How could a small protein hold on to a surface where greasy side chains lay among charged ones, rewarding burial in one spot and demanding a polar partner in the next? That was the problem posed by a site made of helices, strands and loops on an Xcc1710-like domain-containing protein from Gammaproteobacteria. All structures and outcomes described here were computed, with predicted complexes judged at their interface, and none was measured.

The target sequence was: MKFSADLIDSPYLITAYEAGRIRLGEETLEHNLLLMPERLREPWPVQAIGELTPEMLEQFIAHRPDVVLFGTGAQQQFPPPALFAPLMKAGIGHEVMSTAAACRTYNILMGEGRPVLAALIL

The starting design, a 64-residue minibinder, was: MRYYRLAAVTEQLEKLGRFGPGSGSLDPDNERAVRRFLDEQIAAATDPDDRQAIEALKRILFRR

Predicted starting complex, target first:
């Protein structure tokens, strides 16, 4: 089973989310987050999706994700398409959605063994 | 548990075949079954965040 007891215990599995707060395994965090299964779990010093630049996204390429999920907070926001040019040029997929939706998609992709990077504004 | 509803999606994806790391395309019969299943989940979704998540998953899985 993809959601076995092993996955439920993972510190990279999102087990709960609400505005301003996310639970990874049994730990609760209250800062914005960059997350990749077994590769990346660090604070993301971005307060709003509008702060993002292509140069900031270019830094994600070094992590070698297959796809980047942007969680834009309680509601889906729509950054300019030009922002994503570095990811598109590198052949990295991207999706922009509410953070609640991003958490759900992230968990499914993690369960499939995909190298997903979630960039989450809580 | 908010992600609990999507556990059924993961279980069905496992039954229909896997999209493993660095994988090529799915077997065509499994690909059609996965697409049909996701379309059914999108149509049945009542939570907008669930629908958005499954729509994004579909785009990710079938981009290639």

At the outset, the binder's third helix lay across the target's Met97, Ala101, Ile108 and Leu109, while the binder's Asp47 and Asp50 formed salt bridges with the target's Arg104. The binder's opening loop and first helix reached the target's N-terminal region. A script chose the mutations, and each variant was compared with the parent sequence, meaning the best design up to that point.

The first variant put histidine in place of Met1, alanine in place of Pro21 and valine in place of Leu61. Set against the parent sequence, it was predicted to bind about the same. The binder lost Pro21's contact with the target's Gly113 and Leu61's faint touch on the target's Arg114, which the binder's Phe19 now met. Such peripheral contacts appeared to matter little, and the mutations were not kept.

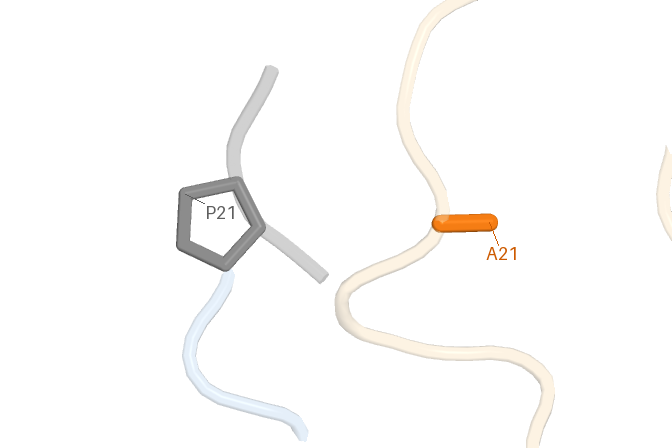
Alanine in place of Pro21, with the old binder laid onto the new pose, the old side chain gray and the new one orange; target residues, blue in these close-ups, are too distant to be drawn. Each close-up shows one of several predicted models, with close polar atoms joined by dashes; the text follows the consensus of the predictions, so the two can differ.

Once leucine was put in place of Ala56, the predicted interaction was severely undermined. The binder's alanine had nestled against the target's Glu95 and Met97, and with leucine the binder could not be placed reliably. A methyl group probably filled the available space, leaving a larger side chain to push the helix away.

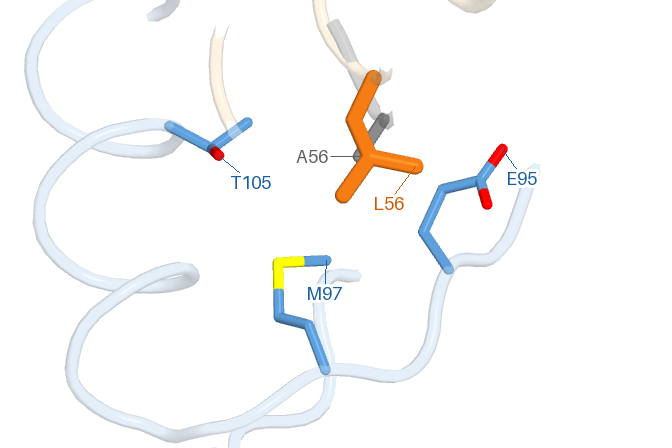
Leucine in place of Ala56, with the target's Glu95, Met97 and Thr105.

By the model's reckoning, the variant with methionine in place of Pro21 was about as good a binder as the parent sequence. Like alanine before it, methionine gave up the contact with the target's Gly113 and found no lasting replacement, suggesting that this loop position contributed little. The parent sequence stood.

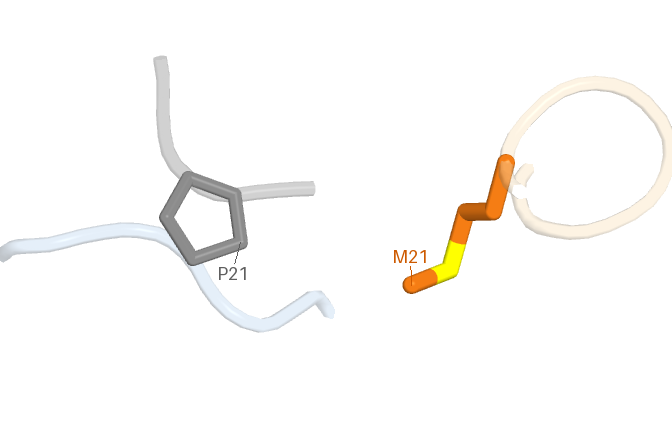
Methionine in place of Pro21, with the old binder laid onto the new pose and no target residue near enough to draw.

A variant with glutamine in place of Glu14, alanine in place of Arg18 and lysine in place of Leu57 was classed as sharply lowering predicted affinity. No dependable binding arrangement emerged. The binder's Glu14 had touched the target's Met1 and Lys2, Arg18 had no regular partner, and Leu57 had rested on the target's Ile108 and Leu109. Burying lysine's charge against those hydrocarbons was the likeliest cost, although it was not tested alone.

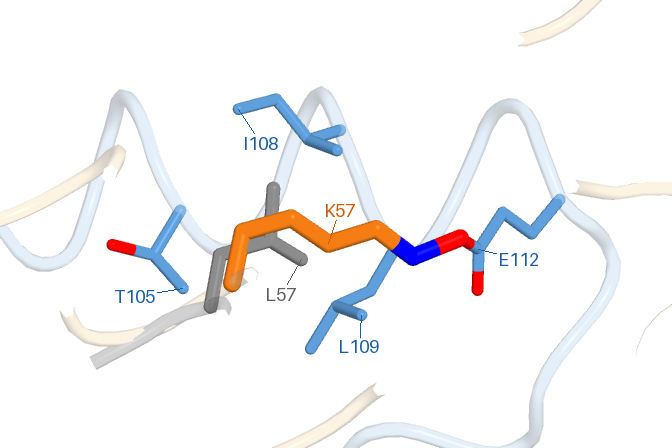
Lysine in place of Leu57, with the target's Thr105, Ile108, Leu109 and Glu112.

For the variant with arginine in place of Glu14, leucine in place of Phe19 and alanine in place of Pro21, the interface was predicted to bind better. The binder's Arg14 gave up glutamate's hold on the target's Met1 and Lys2, only brushing Met1 and the target's Glu112. The binder's Leu19 settled against Glu112, which phenylalanine had merely grazed, and Ala21 made no lasting contact. Closer fit and a more suitable charge near Glu112 may both have helped. This variant became the parent sequence.

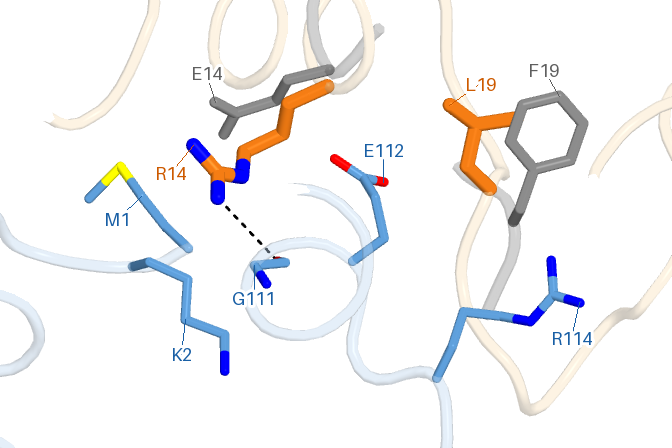
Arginine in place of Glu14 and leucine in place of Phe19, with the target's Met1, Lys2, Gly111, Glu112 and Arg114.

With leucine installed in place of Arg2, the design was expected to be a superior binder. Arginine had only skimmed the target's Thr15. Leucine lay against the target's Ile14, Thr15 and Ala16, and its backbone hydrogen-bonded to that of Thr15, although the binder's Met1 lost touch with Ala16. A nonpolar side chain apparently suited this patch and let the main chains pair. The mutation was carried forward.

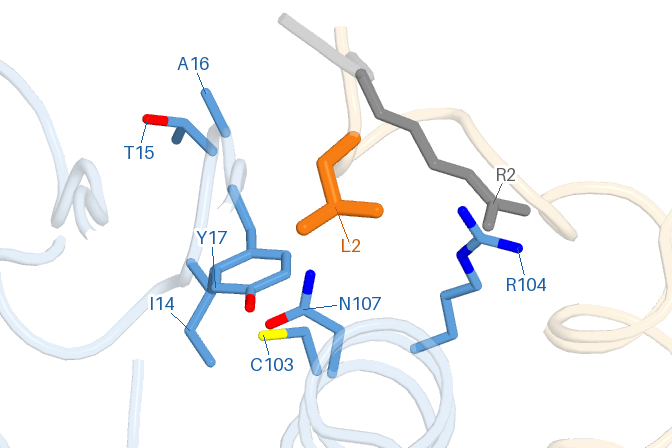
Leucine in place of Arg2, with the old binder laid onto the new pose, among target residues including Ile14, Thr15, Ala16 and Arg104.

Next came histidine in place of Met1, alanine in place of Ser23 and glutamate in place of Pro48. Compared with the parent sequence, this variant was predicted to bind tighter. Histidine touched the target's Thr15 just as methionine had, and the other two positions stayed out of contact, so the mutated residues offered no direct explanation. Elsewhere, the binder's Arg14 gained a salt bridge to the target's Glu112, its Thr10 reached the target's Ile108 and its Arg63 reached the target's Gly93, while its Gln52 lost some contacts. All three mutations joined the parent sequence.

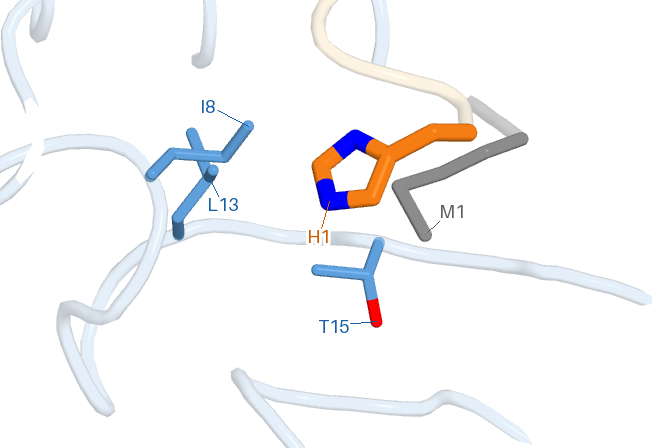
Histidine in place of Met1, with the target's Ile8, Leu13 and Thr15.

Once alanine was put in place of Lys15, threonine in place of Asp27 and glycine in place of Asp29, the modelled interaction was essentially preserved. None of these binder positions engaged the target before or after, which probably explained the tolerance. The binder's Arg63 slipped off the target's Gly93 at no evident cost, and the parent sequence was retained.

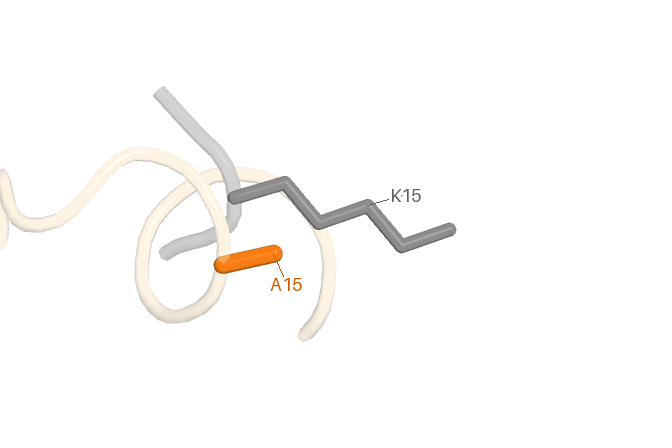
Alanine in place of Lys15, with no target residue near enough to draw.

By the model's reckoning, tryptophan in place of Glu11, glutamate in place of Gln52 and serine in place of Ile60 made a much weaker binder. Its position on the target became uncertain. The binder's Glu11 had hardly reached the target's Met1, but Gln52 had hydrogen-bonded to the backbone of the target's Ser98, and Ile60 had covered the target's Val67, Glu95 and Leu109. Glutamate lacks glutamine's hydrogen-bond donor, and serine is too small and polar to stand in for isoleucine, so either could have been responsible.

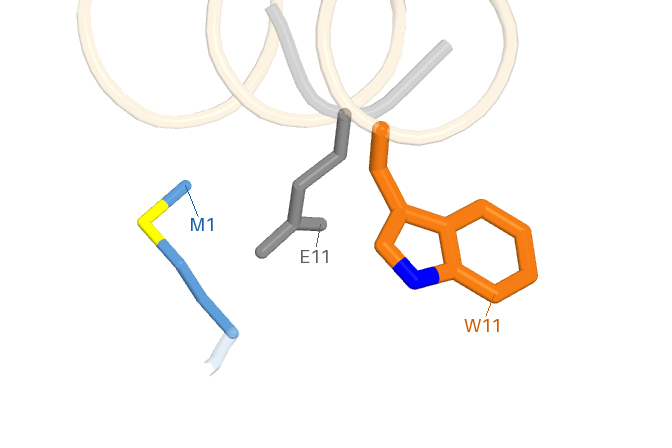
Tryptophan in place of Glu11, with the variant laid onto the earlier design's pose, beside the target's Met1.

The variant with asparagine in place of Leu19, isoleucine in place of Asp49 and tryptophan in place of Asp50 was marked as greatly reducing computed affinity. Asparagine let go of the target's Glu112. Isoleucine and tryptophan both leaned on the target's Arg104, but Asp49's hydrogen bond to the target's Ser98 and Asp50's salt bridge to Arg104 were gone, as was the backbone bond from the binder's Leu2. Added nonpolar contact seemed a poor exchange for matched polar partners.

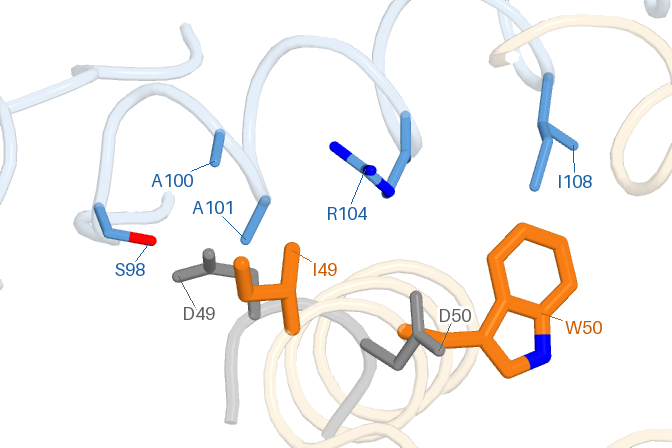
Isoleucine in place of Asp49 and tryptophan in place of Asp50, with the target's Ser98, Ala100, Ala101, Arg104 and Ile108.

For the variant with proline in place of Tyr4, glutamine in place of Ala7 and arginine in place of Glu11, the interface was predicted to bind far worse. The binder's Tyr4 had lain against the target's Phe3, whereas none of the new residues held the target. The binder's His1 contact and Leu2 backbone bond with the target's Thr15 also disappeared. Proline, which restricts the backbone and lacks an amide hydrogen, may have distorted the opening loop.

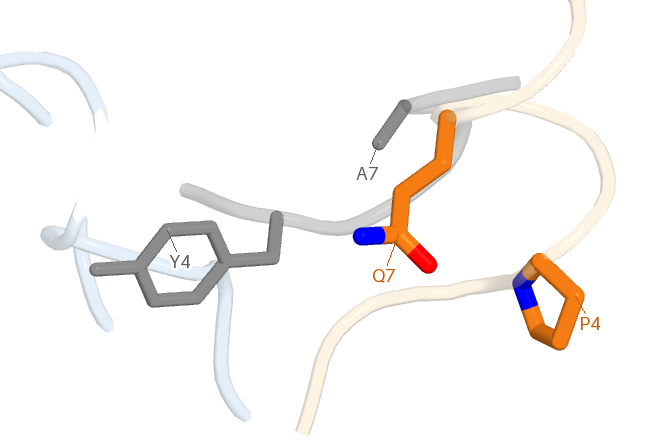
Proline in place of Tyr4 and glutamine in place of Ala7, with the old binder laid onto the new pose and no target residue near enough to draw.

With methionine in place of Glu11, glutamate in place of Asp47 and aspartate in place of Ala56, the design was expected to be a greatly inferior binder. The prediction settled on no trustworthy complex. The binder's Glu11 had been marginal, and glutamate retained the charge with which Asp47 had paired with the target's Arg104. Suspicion therefore fell mainly on aspartate, which brought both bulk and negative charge beside the target's Glu95, where leucine had already fared badly.

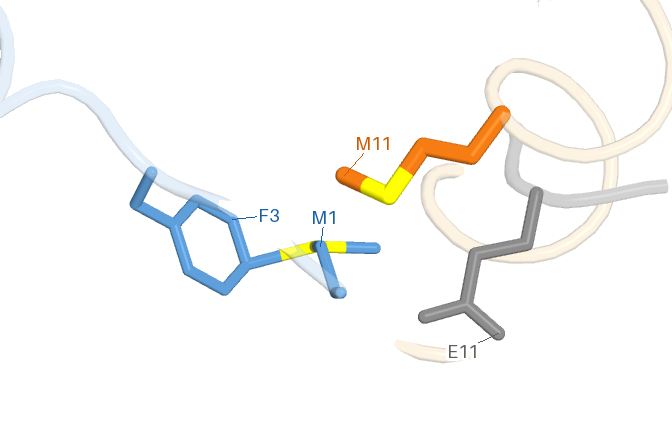
Methionine in place of Glu11, with the variant laid onto the earlier design's pose, beside the target's Met1 and Phe3.

Serine in place of Tyr3, set against the parent sequence, was predicted to bind more weakly. The binder's tyrosine ring had covered the target's Leu7 and Leu13, and serine reached neither. The neighbouring binder residue Leu2 also lost the target's Ile14 and Thr15, backbone bond included. Despite new contacts with the target's Arg104 and Met97, the result suggested that the ring helped hold the whole opening loop in position.

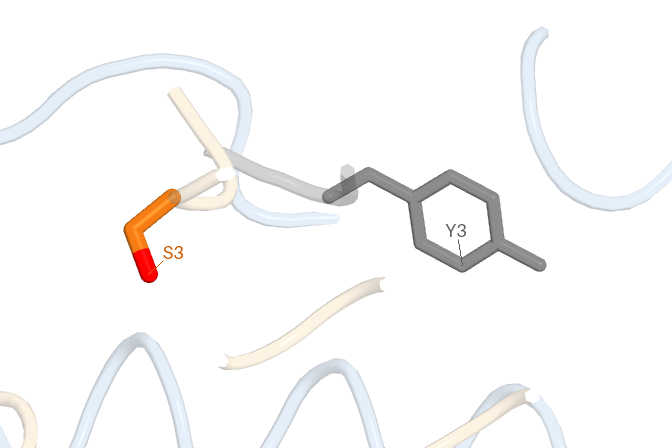
Serine in place of Tyr3, with the old binder laid onto the new pose and no target residue near enough to draw.

Once leucine was put in place of Arg5, proline in place of Ala53 and lysine in place of Arg63, the modelled interaction was badly weakened. The binder had no convincing placement. Its Arg5 and Arg63 had sat near like charges, the target's Arg104 and Arg114. Its Ala53 had fitted against the target's Ala101 and made a backbone hydrogen bond to the target's Thr105. Proline could have disrupted the helix at this close approach, though the other mutations could not be excluded.

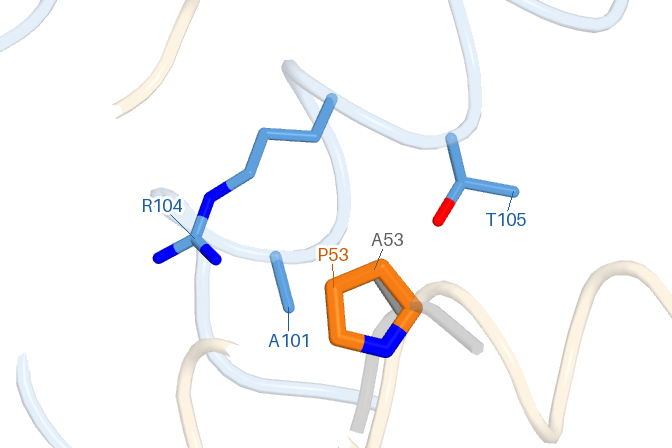
Proline in place of Ala53, with the target's Ala101, Arg104 and Thr105.

By the model's reckoning, proline in place of Arg14, alanine in place of Gly20 and arginine in place of Gln52 gave a far weaker binder. The target's Glu112 lost both its salt bridge with the binder's Arg14 and its hydrogen bond with the backbone of the binder's Gly20. The new Arg52 reached the target's Gln76 and Phe78 but abandoned the backbone of the target's Ser98. The binder shifted and its opening loop lost contacts, so the damage was probably spread across the interface.

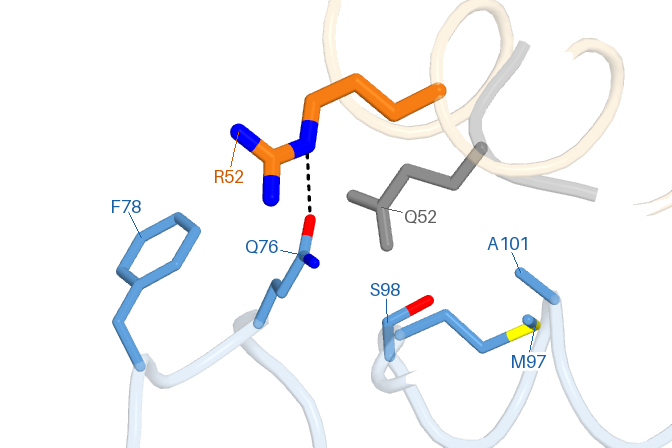
Arginine in place of Gln52, with the target's Gln76, Phe78, Met97, Ser98 and Ala101.

The variant with methionine in place of Leu2, threonine in place of Leu57 and lysine in place of Arg63 was classed as lowering predicted affinity. Methionine kept leucine's contacts and backbone bond, and extended to the target's Tyr17, Cys103 and Arg104. Threonine, however, only grazed the target's Ile108, and lysine lost the target's Gly93. Thinner hydrophobic cover at binder position 57 was a plausible cause, and methionine's own effect remained unknown.

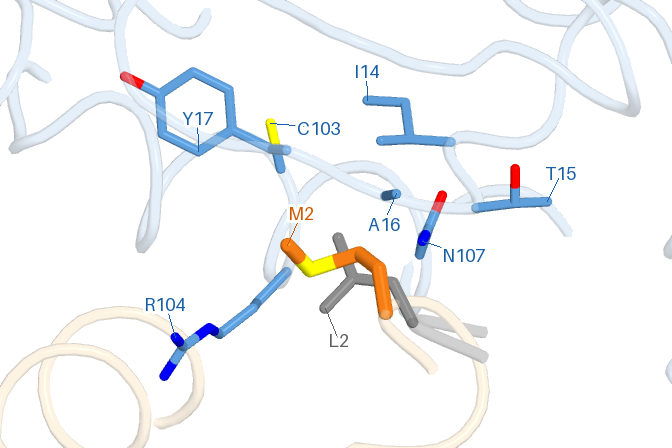
Methionine in place of Leu2, among target residues including Ile14, Thr15, Ala16, Tyr17, Cys103 and Arg104.

For the variant with valine in place of Leu2, the interface was predicted to bind worse. Valine touched the target's Ile14, Ala16, Tyr17, Cys103 and Arg104, but lost the target's Thr15 and its backbone hydrogen bond. The binder's His1 and Thr10 lost contacts too. A shorter side chain, branched close to the backbone, may have drawn the loop out of alignment, so touching more of the target brought no advantage.

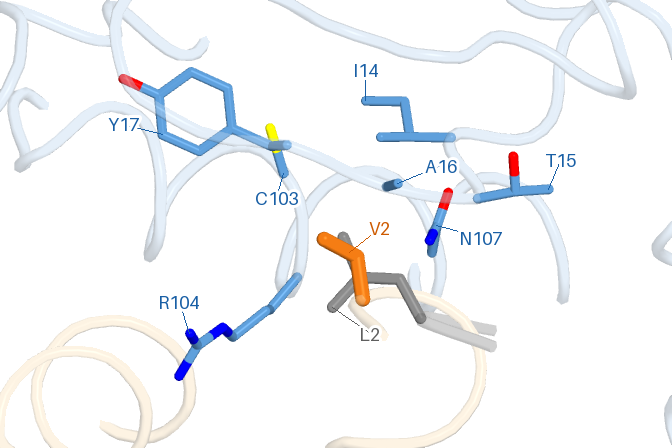
Valine in place of Leu2, among target residues including Ile14, Thr15, Ala16, Tyr17, Cys103 and Arg104.

With arginine installed in place of Gly24, the design was expected to be a roughly equivalent binder. Neither residue made lasting contact with the target, so the added size and charge presumably faced solvent. The parent sequence stayed as it was.

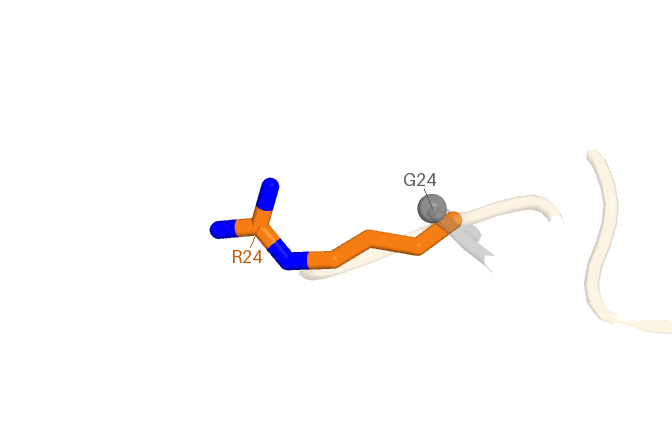
Arginine in place of Gly24, with no target residue near enough to draw.

The best design overall was thus the parent sequence carrying His1, Leu2, Arg14, Leu19, Ala21, Ala23 and Glu48. Its interface was modelled with confidence, and it was predicted to bind far better than the starting design.

Its sequence was: HLYYRLAAVTEQLRKLGRLGAGAGSLDPDNERAVRRFLDEQIAAATDEDDRQAIEALKRILFRR

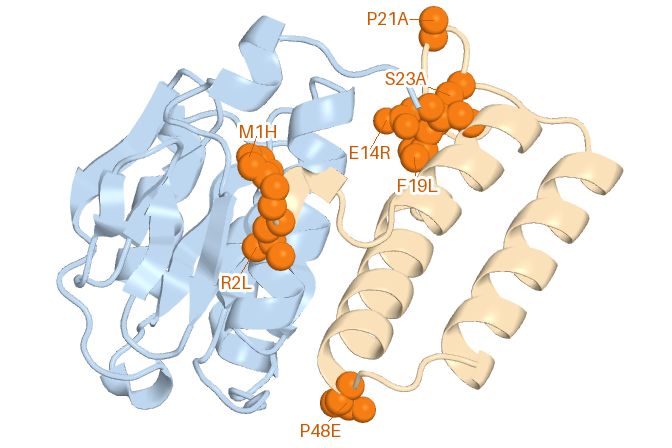
The whole final complex, with the target pale blue, the binder pale orange and the side chains that differ from the start as orange spheres.

The predictions favored a binder whose opening loop lay closely along the target, with leucine at position 2 pairing its backbone with the target's Thr15 and tyrosine at position 3 covering the target's Leu7 and Leu13. Single mutations supported both choices. Tyrosine at position 4 met the target's Phe3, while arginine at 14, leucine at 19 and the backbone of glycine at 20 gathered around the target's Glu112.

Along the binder's third helix, the predictions favored small residues at 53 and 56, sizeable hydrophobic ones at 57 and 60, and matched polar groups around them: aspartates at 47 and 50 for the target's Arg104, aspartate at 49 and glutamine at 52 for its Ser98, and arginine at 59 for its Glu95. Of these, only position 56 was tested alone, and 59 was never varied. Binder positions 15, 21, 24, 27 and 29 tolerated the changes tried. The predictions argued most directly against bulk at 56, valine or arginine at 2 and removal of the ring at 3, and more tentatively against polar residues at 57 and 60, greasy replacements for the aspartates at 49 and 50, and proline within the contacting segments.